Engineer: The target is an AsnC family transcriptional regulator from Pseudomonadota, possibly just one domain of it, and the binder is a nanobody.

Target sequence: MANATLADHVGLSPSACLRRVAKLRESGVIRKTVAVIDPALVGRPLTAVINLEFHRHGNRYRQDFIKKVRTLEAVRQCYLVTGEVTGVLVLHMRDMAEYTALCETLFDADDNIVWYRTYIATEILKDEVGVAL

Starting nanobody: QVQLQESGGGLVQPGGSLRLSCAASGSISDDSEMGWYRQTPGNQRELVATITSEGITNYADSLKGRFTISRENAENTVYLQMNSLKPEDTAIYYCKYEEELADFAVRNYWGQGTQVTVSS

Here is the predicted structure of the unmutated complex.
Amino acid sequence: MANATLADHVGLSPSACLRRVAKLRESGVIRKTVAVIDPALVGRPLTAVINLEFHRHGNRYRQDFIKKVRTLEAVRQCYLVTGEVTGVLVLHMRDMAEYTALCETLFDADDNIVWYRTYIATEILKDEVGVAL
Amino acid sequence: QVQLQESGGGLVQPGGSLRLSCAASGSISDDSEMGWYRQTPGNQRELVATITSEGITNYADSLKGRFTISRENAENTVYLQMNSLKPEDTAIYYCKYEEELADFAVRNYWGQGTQVTVSS
């Protein structure tokens, strides 16, 4: 998004918008700028949400899992959450074969995962990255 | 609700063979997958082989042709025949029972592990 367009959306002059954006980047509020892309148009039409439960709590027991989640491109979001489940993942994949391979990589060998449940998205009604300003 | 009892591990010379077995008991599902994983110190468990109740097998690519998994459904027992053993096959071998629940839910059960040591 061009600065002038952003300035108009937030009601600032272009120069004020530039200074504010620079301050947000310096403070770490803006971490990166990304394009929002329809996964289906880039050959990743299969979207899944996966809930899981860990046996042992605390990050020291899931370092390999965290490393895998951070490096696998198909894993778009991963949250540690409160409640009956411990983690929630959002995946964008090419097909069910990739889904099976990801489950083998992420879950099936990990003795700290009690169970996981997959929800295949039949339709994506909203998929926004970032926060509204 | 599922208990796994492993046996057959031990010490063997390079080039030798071992046969591991794992018996599952308790609330056994008709649609289950059983398999073997192995683990060396400092590493996560790695797939060795799996077999479905229908007899469909899957093997780790690196173990191609040396290991054979089989299953006896009447006794809910899975076997791993390990041939041409090498020192790098030294590990704790774990039996896994994987149960598919409704709606794409998967629940895992693990055995206690059996040590396989291949040394000259």

How does the starting design sit?

Analyst: Every structure here, and every gain, loss or tie, is a computed estimate rather than a measurement. Numbering is sequential along each chain, with no antibody scheme. The binder's CDR3 runs alongside a target strand, with binder F104, V106 and N108 making backbone hydrogen bonds to target T118, Y116 and V114. Between them, binder A105 rests on target R117 and binder R107 on target W115.

A target loop provides another surface. Binder framework residues Y37 and W110 pack against its stretch from D108 to D111, and binder R45 forms a salt bridge with target D111. Binder K96 pairs with target D108, which also has the like-charged binder E98 nearby. Further out, binder Q44 meets target helix residues D64 and K68.

Engineer: The first step is V106L in the binder's CDR3. What happens?

Analyst: It is a poorer predicted binder, so the starting design remains the incumbent, the best so far. Valine packs against target Y116 and hydrogen bonds to it through the backbone. With leucine there is no reliable model of the complex, so contacts cannot explain the loss.

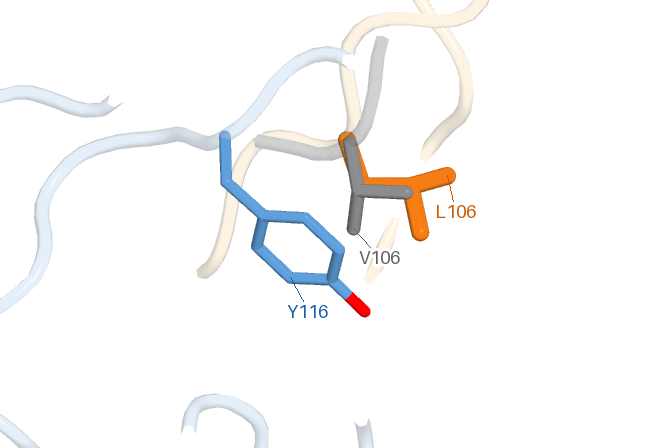
Binder substitution V106L beside target Y116, with the old side chain in gray, the new one in orange and target residues in blue. Throughout, dashed lines are the polar contacts of just the one model drawn; the text counts only contacts that most of the models share.

Engineer: What about F104L and A105Y together?

Analyst: Predicted affinity increases, and this becomes the incumbent. Binder L104 keeps the backbone bond and packing that phenylalanine has with target T118, and also reaches target Y99 and I120. Binder Y105 spans target W115 and R117, where alanine touches only the arginine. A branched leucine plausibly fits the hydrophobic patch between helix and strand, while a tyrosine ring can lie against both an indole and a guanidinium group. The substitutions arrive together, so neither gets sole credit.

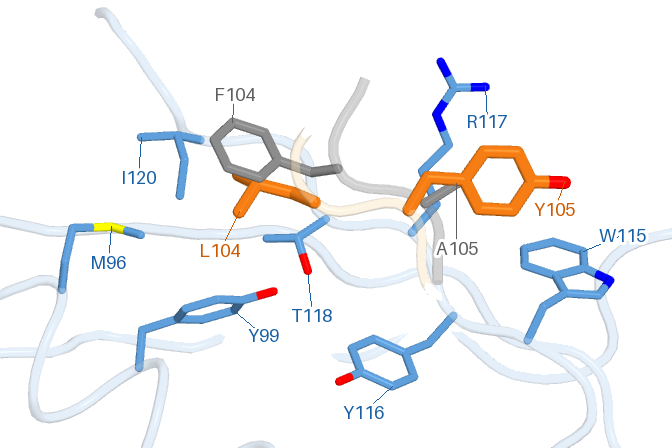
Binder F104L and A105Y with target Y99, W115, R117, T118 and I120.

Engineer: From there, how does Y105R fare?

Analyst: It underperforms in silico, and tyrosine stays. Arginine still packs on target W115 and R117, but brings a positive charge close to the latter. Binder D103 gains a salt bridge with target R117, while binder L104 loses its contacts with target Y99 and T118, including the backbone bond. Charge repulsion and a disturbed neighbor may both contribute.

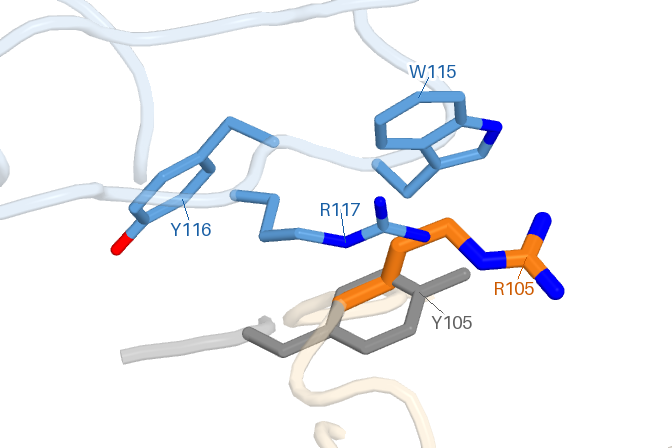
Binder Y105R beside target W115, Y116 and R117.

Engineer: And Y105S combined with N108V?

Analyst: The modelled interface deteriorates sharply, so the pair is dropped. Serine hydrogen bonds to target R117 but no longer covers target W115, and binder L104 slips away from target Y99 and I120. Binder V108 preserves the backbone bond to target V114. The lost packing is a likely cause, though this step alone cannot separate the substitutions.

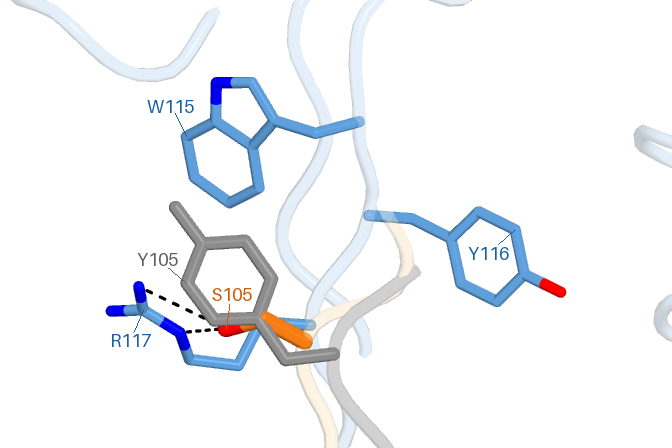
Binder Y105S beside target W115, Y116 and R117.

Engineer: Suppose the pair is Y105F and N108G.

Analyst: That is predicted to be very harmful, and the incumbent stands. No dependable pose emerges, so I cannot tell what becomes of the packing on target W115 and R117 or the backbone bond to target V114. Phenylalanine removes only a hydroxyl, while glycine could loosen the binder's backbone. Either might matter, so this does not show that the hydroxyl is essential.

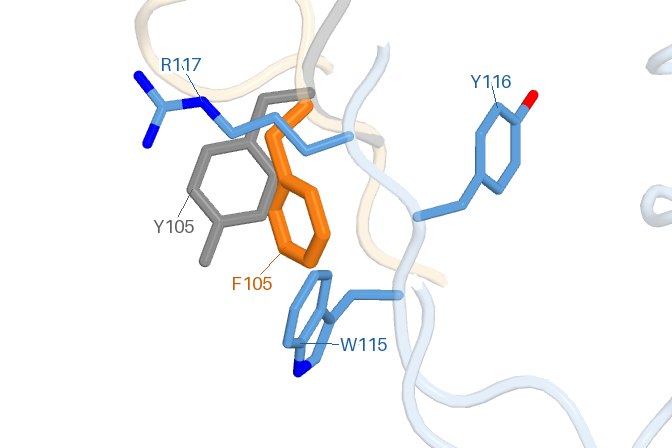
Binder Y105F, laid onto the earlier design's pose, with target W115, Y116 and R117.

Engineer: What does Y105S do by itself?

Analyst: Predicted affinity again decreases steeply, so this substitution is enough for a large loss without N108V. As before, serine hydrogen bonds to target R117 but gives up target W115, and binder L104 loses target Y99 and I120. Even a new salt bridge from binder D103 to target R117 does not compensate. The tyrosine, which we keep, seems both to supply packing and to help seat the leucine next to it.

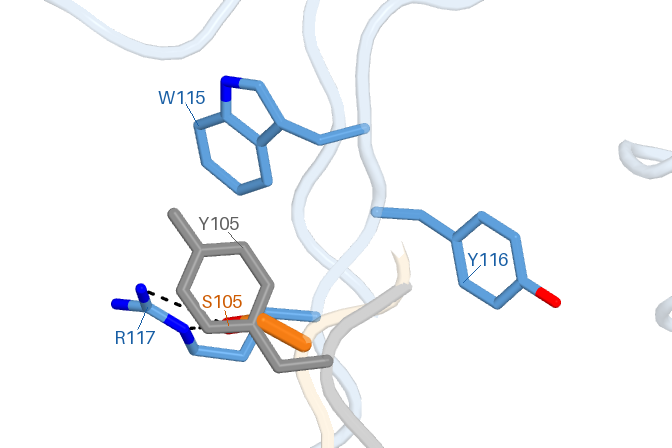
Binder Y105S with target W115, Y116 and R117 nearby.

Engineer: How about K96T with Y105V, both in CDR3?

Analyst: The result is a far poorer predicted binder, and neither is kept. In the incumbent, binder K96 hydrogen bonds to the backbone of target D108, and binder Y105 covers target W115 and R117. Both replacements are shorter and might fall short of those partners, but the variant's placement is too uncertain to check.

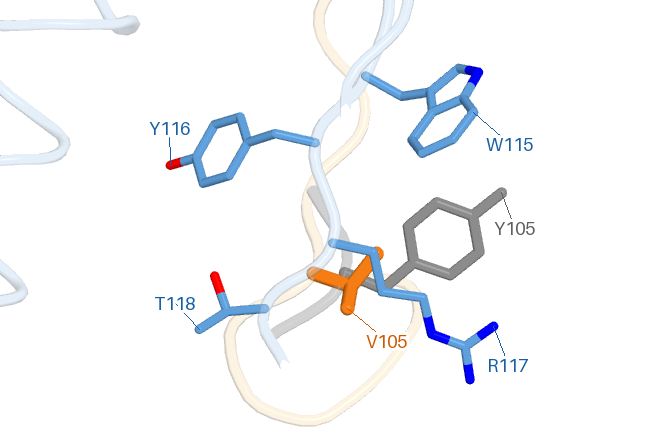
Binder Y105V, laid onto the earlier design's pose, with target W115, Y116, R117 and T118.

Engineer: What comes of Y105D?

Analyst: It underperforms badly in silico, leaving the incumbent in place. Aspartate does form a salt bridge with target R117, but the packing on target W115 disappears. Binder R107 also ends up near the like-charged target R117, and binder Y37 stops packing on target D108. I infer that an opposite charge is a poor exchange for tyrosine's broad surface here.

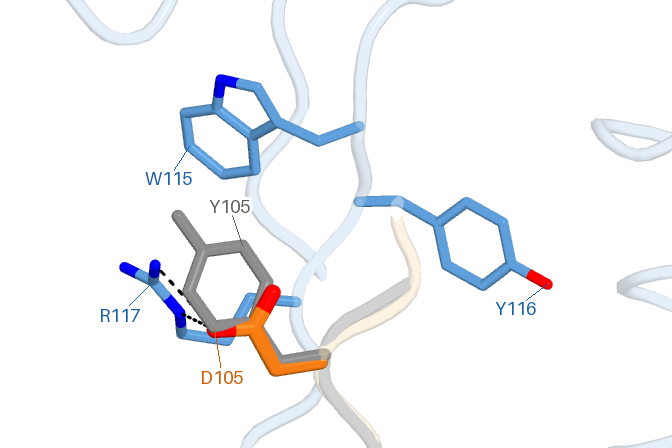
Binder Y105D beside target W115, Y116 and R117.

Engineer: What is the effect of N108H in the binder?

Analyst: This is predicted to be helpful, and it is carried forward. Histidine retains asparagine's backbone bond to target V114 and adds packing against target F107, on a helix. Its ring probably offers this aromatic surroundings a better surface than a small amide does. As the only change, it earns the credit.

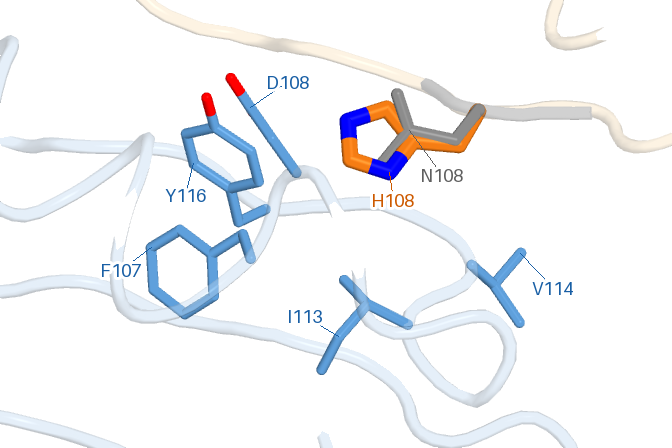
Binder N108H with target F107, D108, I113, V114 and Y116.

Engineer: Now take L104G together with H108N.

Analyst: Predicted affinity decreases greatly, and both are discarded. The incumbent's L104 packs on target Y99, T118 and I120, and its H108 on target F107, but the variant has no trustworthy pose. H108N merely restores the previous incumbent, which does have one, so the evidence points to L104G. Glycine presumably leaves the hydrophobic patch uncovered and makes the backbone pairing harder to hold.

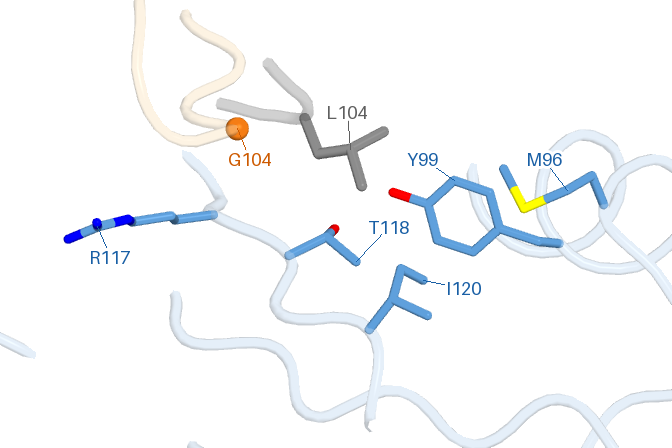
Binder L104G with target M96, Y99, R117, T118 and I120.

Engineer: What do E98Q and V106Y do as a pair?

Analyst: The modelled interface improves, giving a new incumbent. Binder Q98 only grazes target D108, and the neutral amide removes the like-charge encounter that glutamate has there. Binder Y106 keeps valine's backbone bond and packing with target Y116, now ring against ring. Binder Y37 gains a hydrogen bond to the backbone of target D108, although binder K96 loses its salt bridge to that residue and binder H108 leaves target F107.

Relief of repulsion, aromatic packing or both could explain the gain. Since tyrosine is accommodated at binder position 106, size alone is unlikely to explain the earlier leucine result.

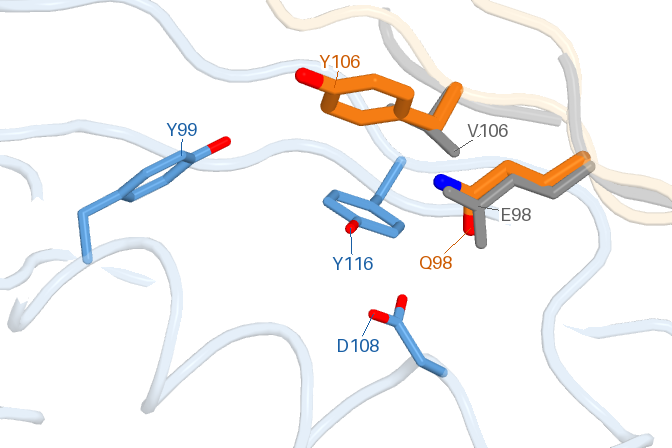
Binder V106Y and E98Q with target Y99, D108 and Y116.

Engineer: What about D30N in CDR1 with D103P in CDR3?

Analyst: They are predicted to be harmless but bring no clear gain, so the incumbent is unchanged. Neither position holds a lasting contact with the target, before or after. The salt bridge that binder D103 makes in some earlier variants is evidently not something this design relies on.

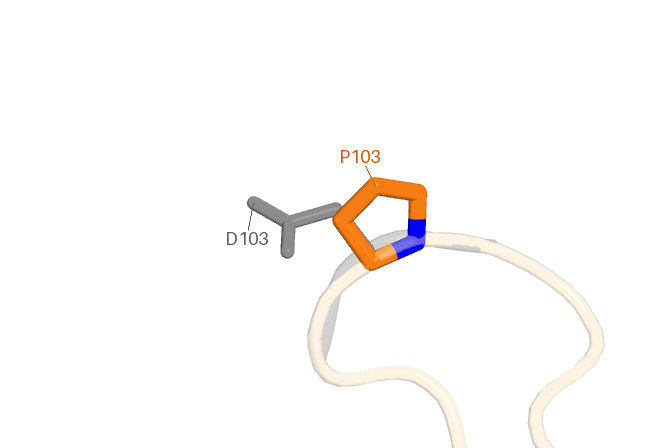
Binder D103P, with no target residue close enough to be drawn.

Engineer: And D31I with S32N, both in CDR1?

Analyst: Predicted affinity stays about level, and they are not adopted. Neither the old nor the new residues engage the target steadily, so the hydrophobic isoleucine apparently finds nothing there to pack against.

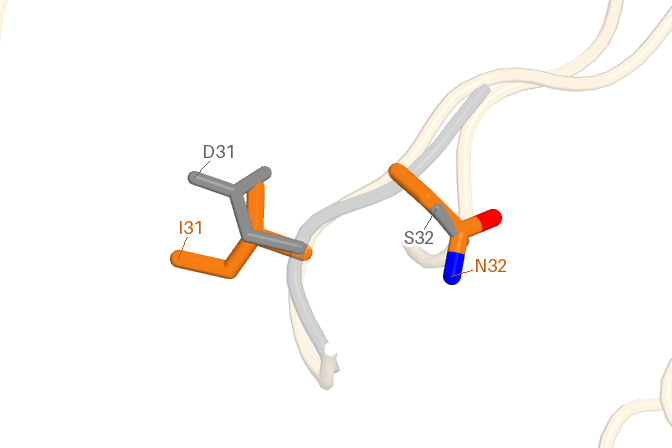
Binder D31I and S32N, with no target residue within drawing range.

Engineer: How does S32N behave alone?

Analyst: It roughly ties with the incumbent in silico, so serine stays. Binder position 32 remains out of steady contact either way. Binder H108 regains its packing on target F107 with no evident benefit, which suggests that this particular contact is not decisive.

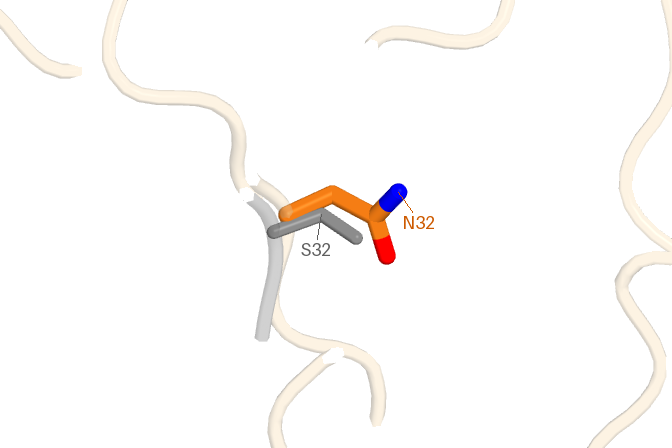
Binder S32N, with no target residue near enough to show.

Engineer: What about E33S in CDR1 and E54G in CDR2?

Analyst: The modelled interface is about as good as before, and the incumbent holds. Two negative charges go, but neither site has a stable partner on the target in either version, which probably explains the indifference.

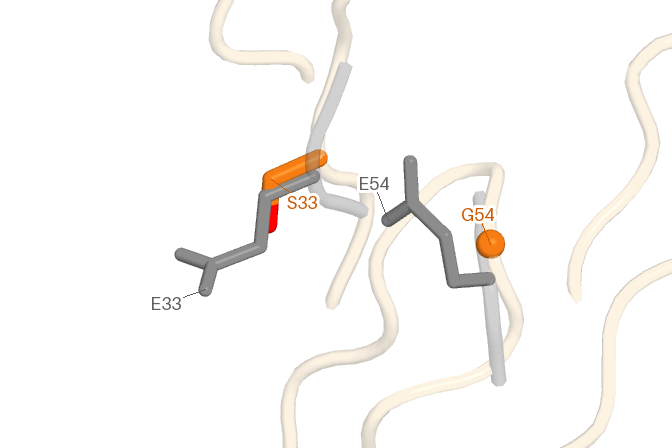
Binder E33S and E54G, with no target residue close enough to appear.

Engineer: And Y105D together with R107S?

Analyst: This is a much poorer predicted binder and is set aside. Binder D105 again forms a salt bridge with target R117 and loses target W115. Binder S107 only brushes target V114 and W115, whereas arginine packs on the tryptophan, and binder W110 loses target A109. Removing the arginine that approached target R117 in the earlier aspartate variant therefore does not rescue it. Y105D was already very costly in that earlier background, so the share due to R107S is unclear.

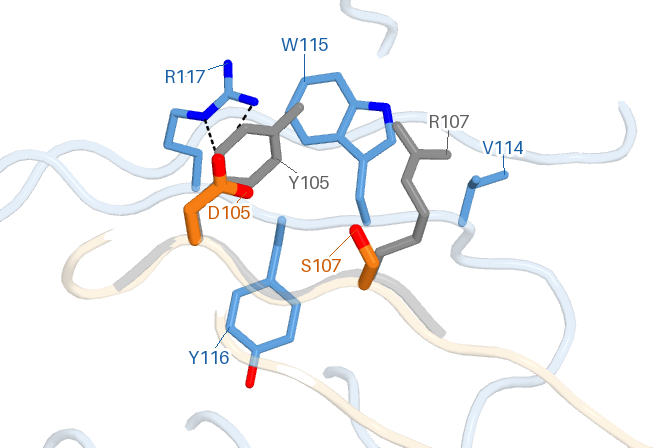
Binder Y105D and R107S with target V114, W115, Y116 and R117.

Engineer: Which design is best overall?

Analyst: The one carrying E98Q, F104L, A105Y, V106Y and N108H. It is a far better predicted binder than the start, and its interface is modelled with confidence.

Final nanobody: QVQLQESGGGLVQPGGSLRLSCAASGSISDDSEMGWYRQTPGNQRELVATITSEGITNYADSLKGRFTISRENAENTVYLQMNSLKPEDTAIYYCKYQEELADLYYRHYWGQGTQVTVSS

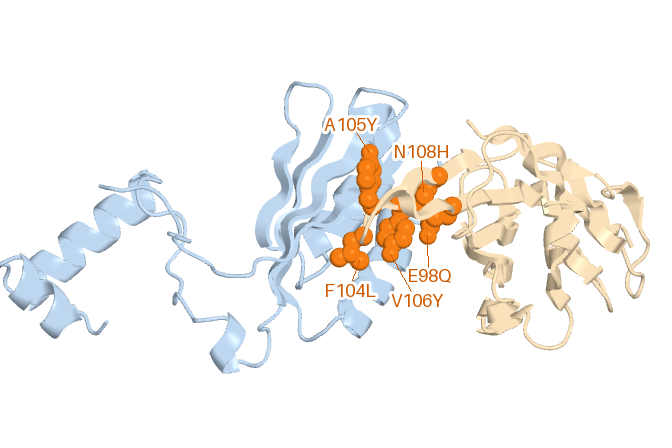
The whole final complex, with the target in pale blue, the binder in pale orange and side chains that differ from the start as orange spheres.

Engineer: So what does this target want from a binder?

Analyst: The predictions favor a CDR3 that pairs its backbone with target V114, Y116 and T118 and covers the surface along that strand. At binder position 104 they favor a hydrophobic side chain such as leucine, reaching target Y99 and I120. At 105 they favor tyrosine across target W115 and R117, with binder R107 also lying on the tryptophan. Binder Y106 and H108 both put rings against target Y116 in the final model, although Y106 is only tested alongside the neutral Q98.

At the acidic target loop, the favored design keeps binder Y37 and W110 for packing, binder R45 for its salt bridge to target D111 and binder K96 for its bond to the backbone of target D108. Binder Q44 still meets target D64 and K68. None of these is tested alone.

The predictions argue against small or charged residues at binder position 105, even ones that gain a hydrogen bond or salt bridge, and against glycine at 104 or leucine at 106. A negative charge near target D108 is probably best avoided too. The changes tried in CDR1 and CDR2, away from the target, make little predicted difference.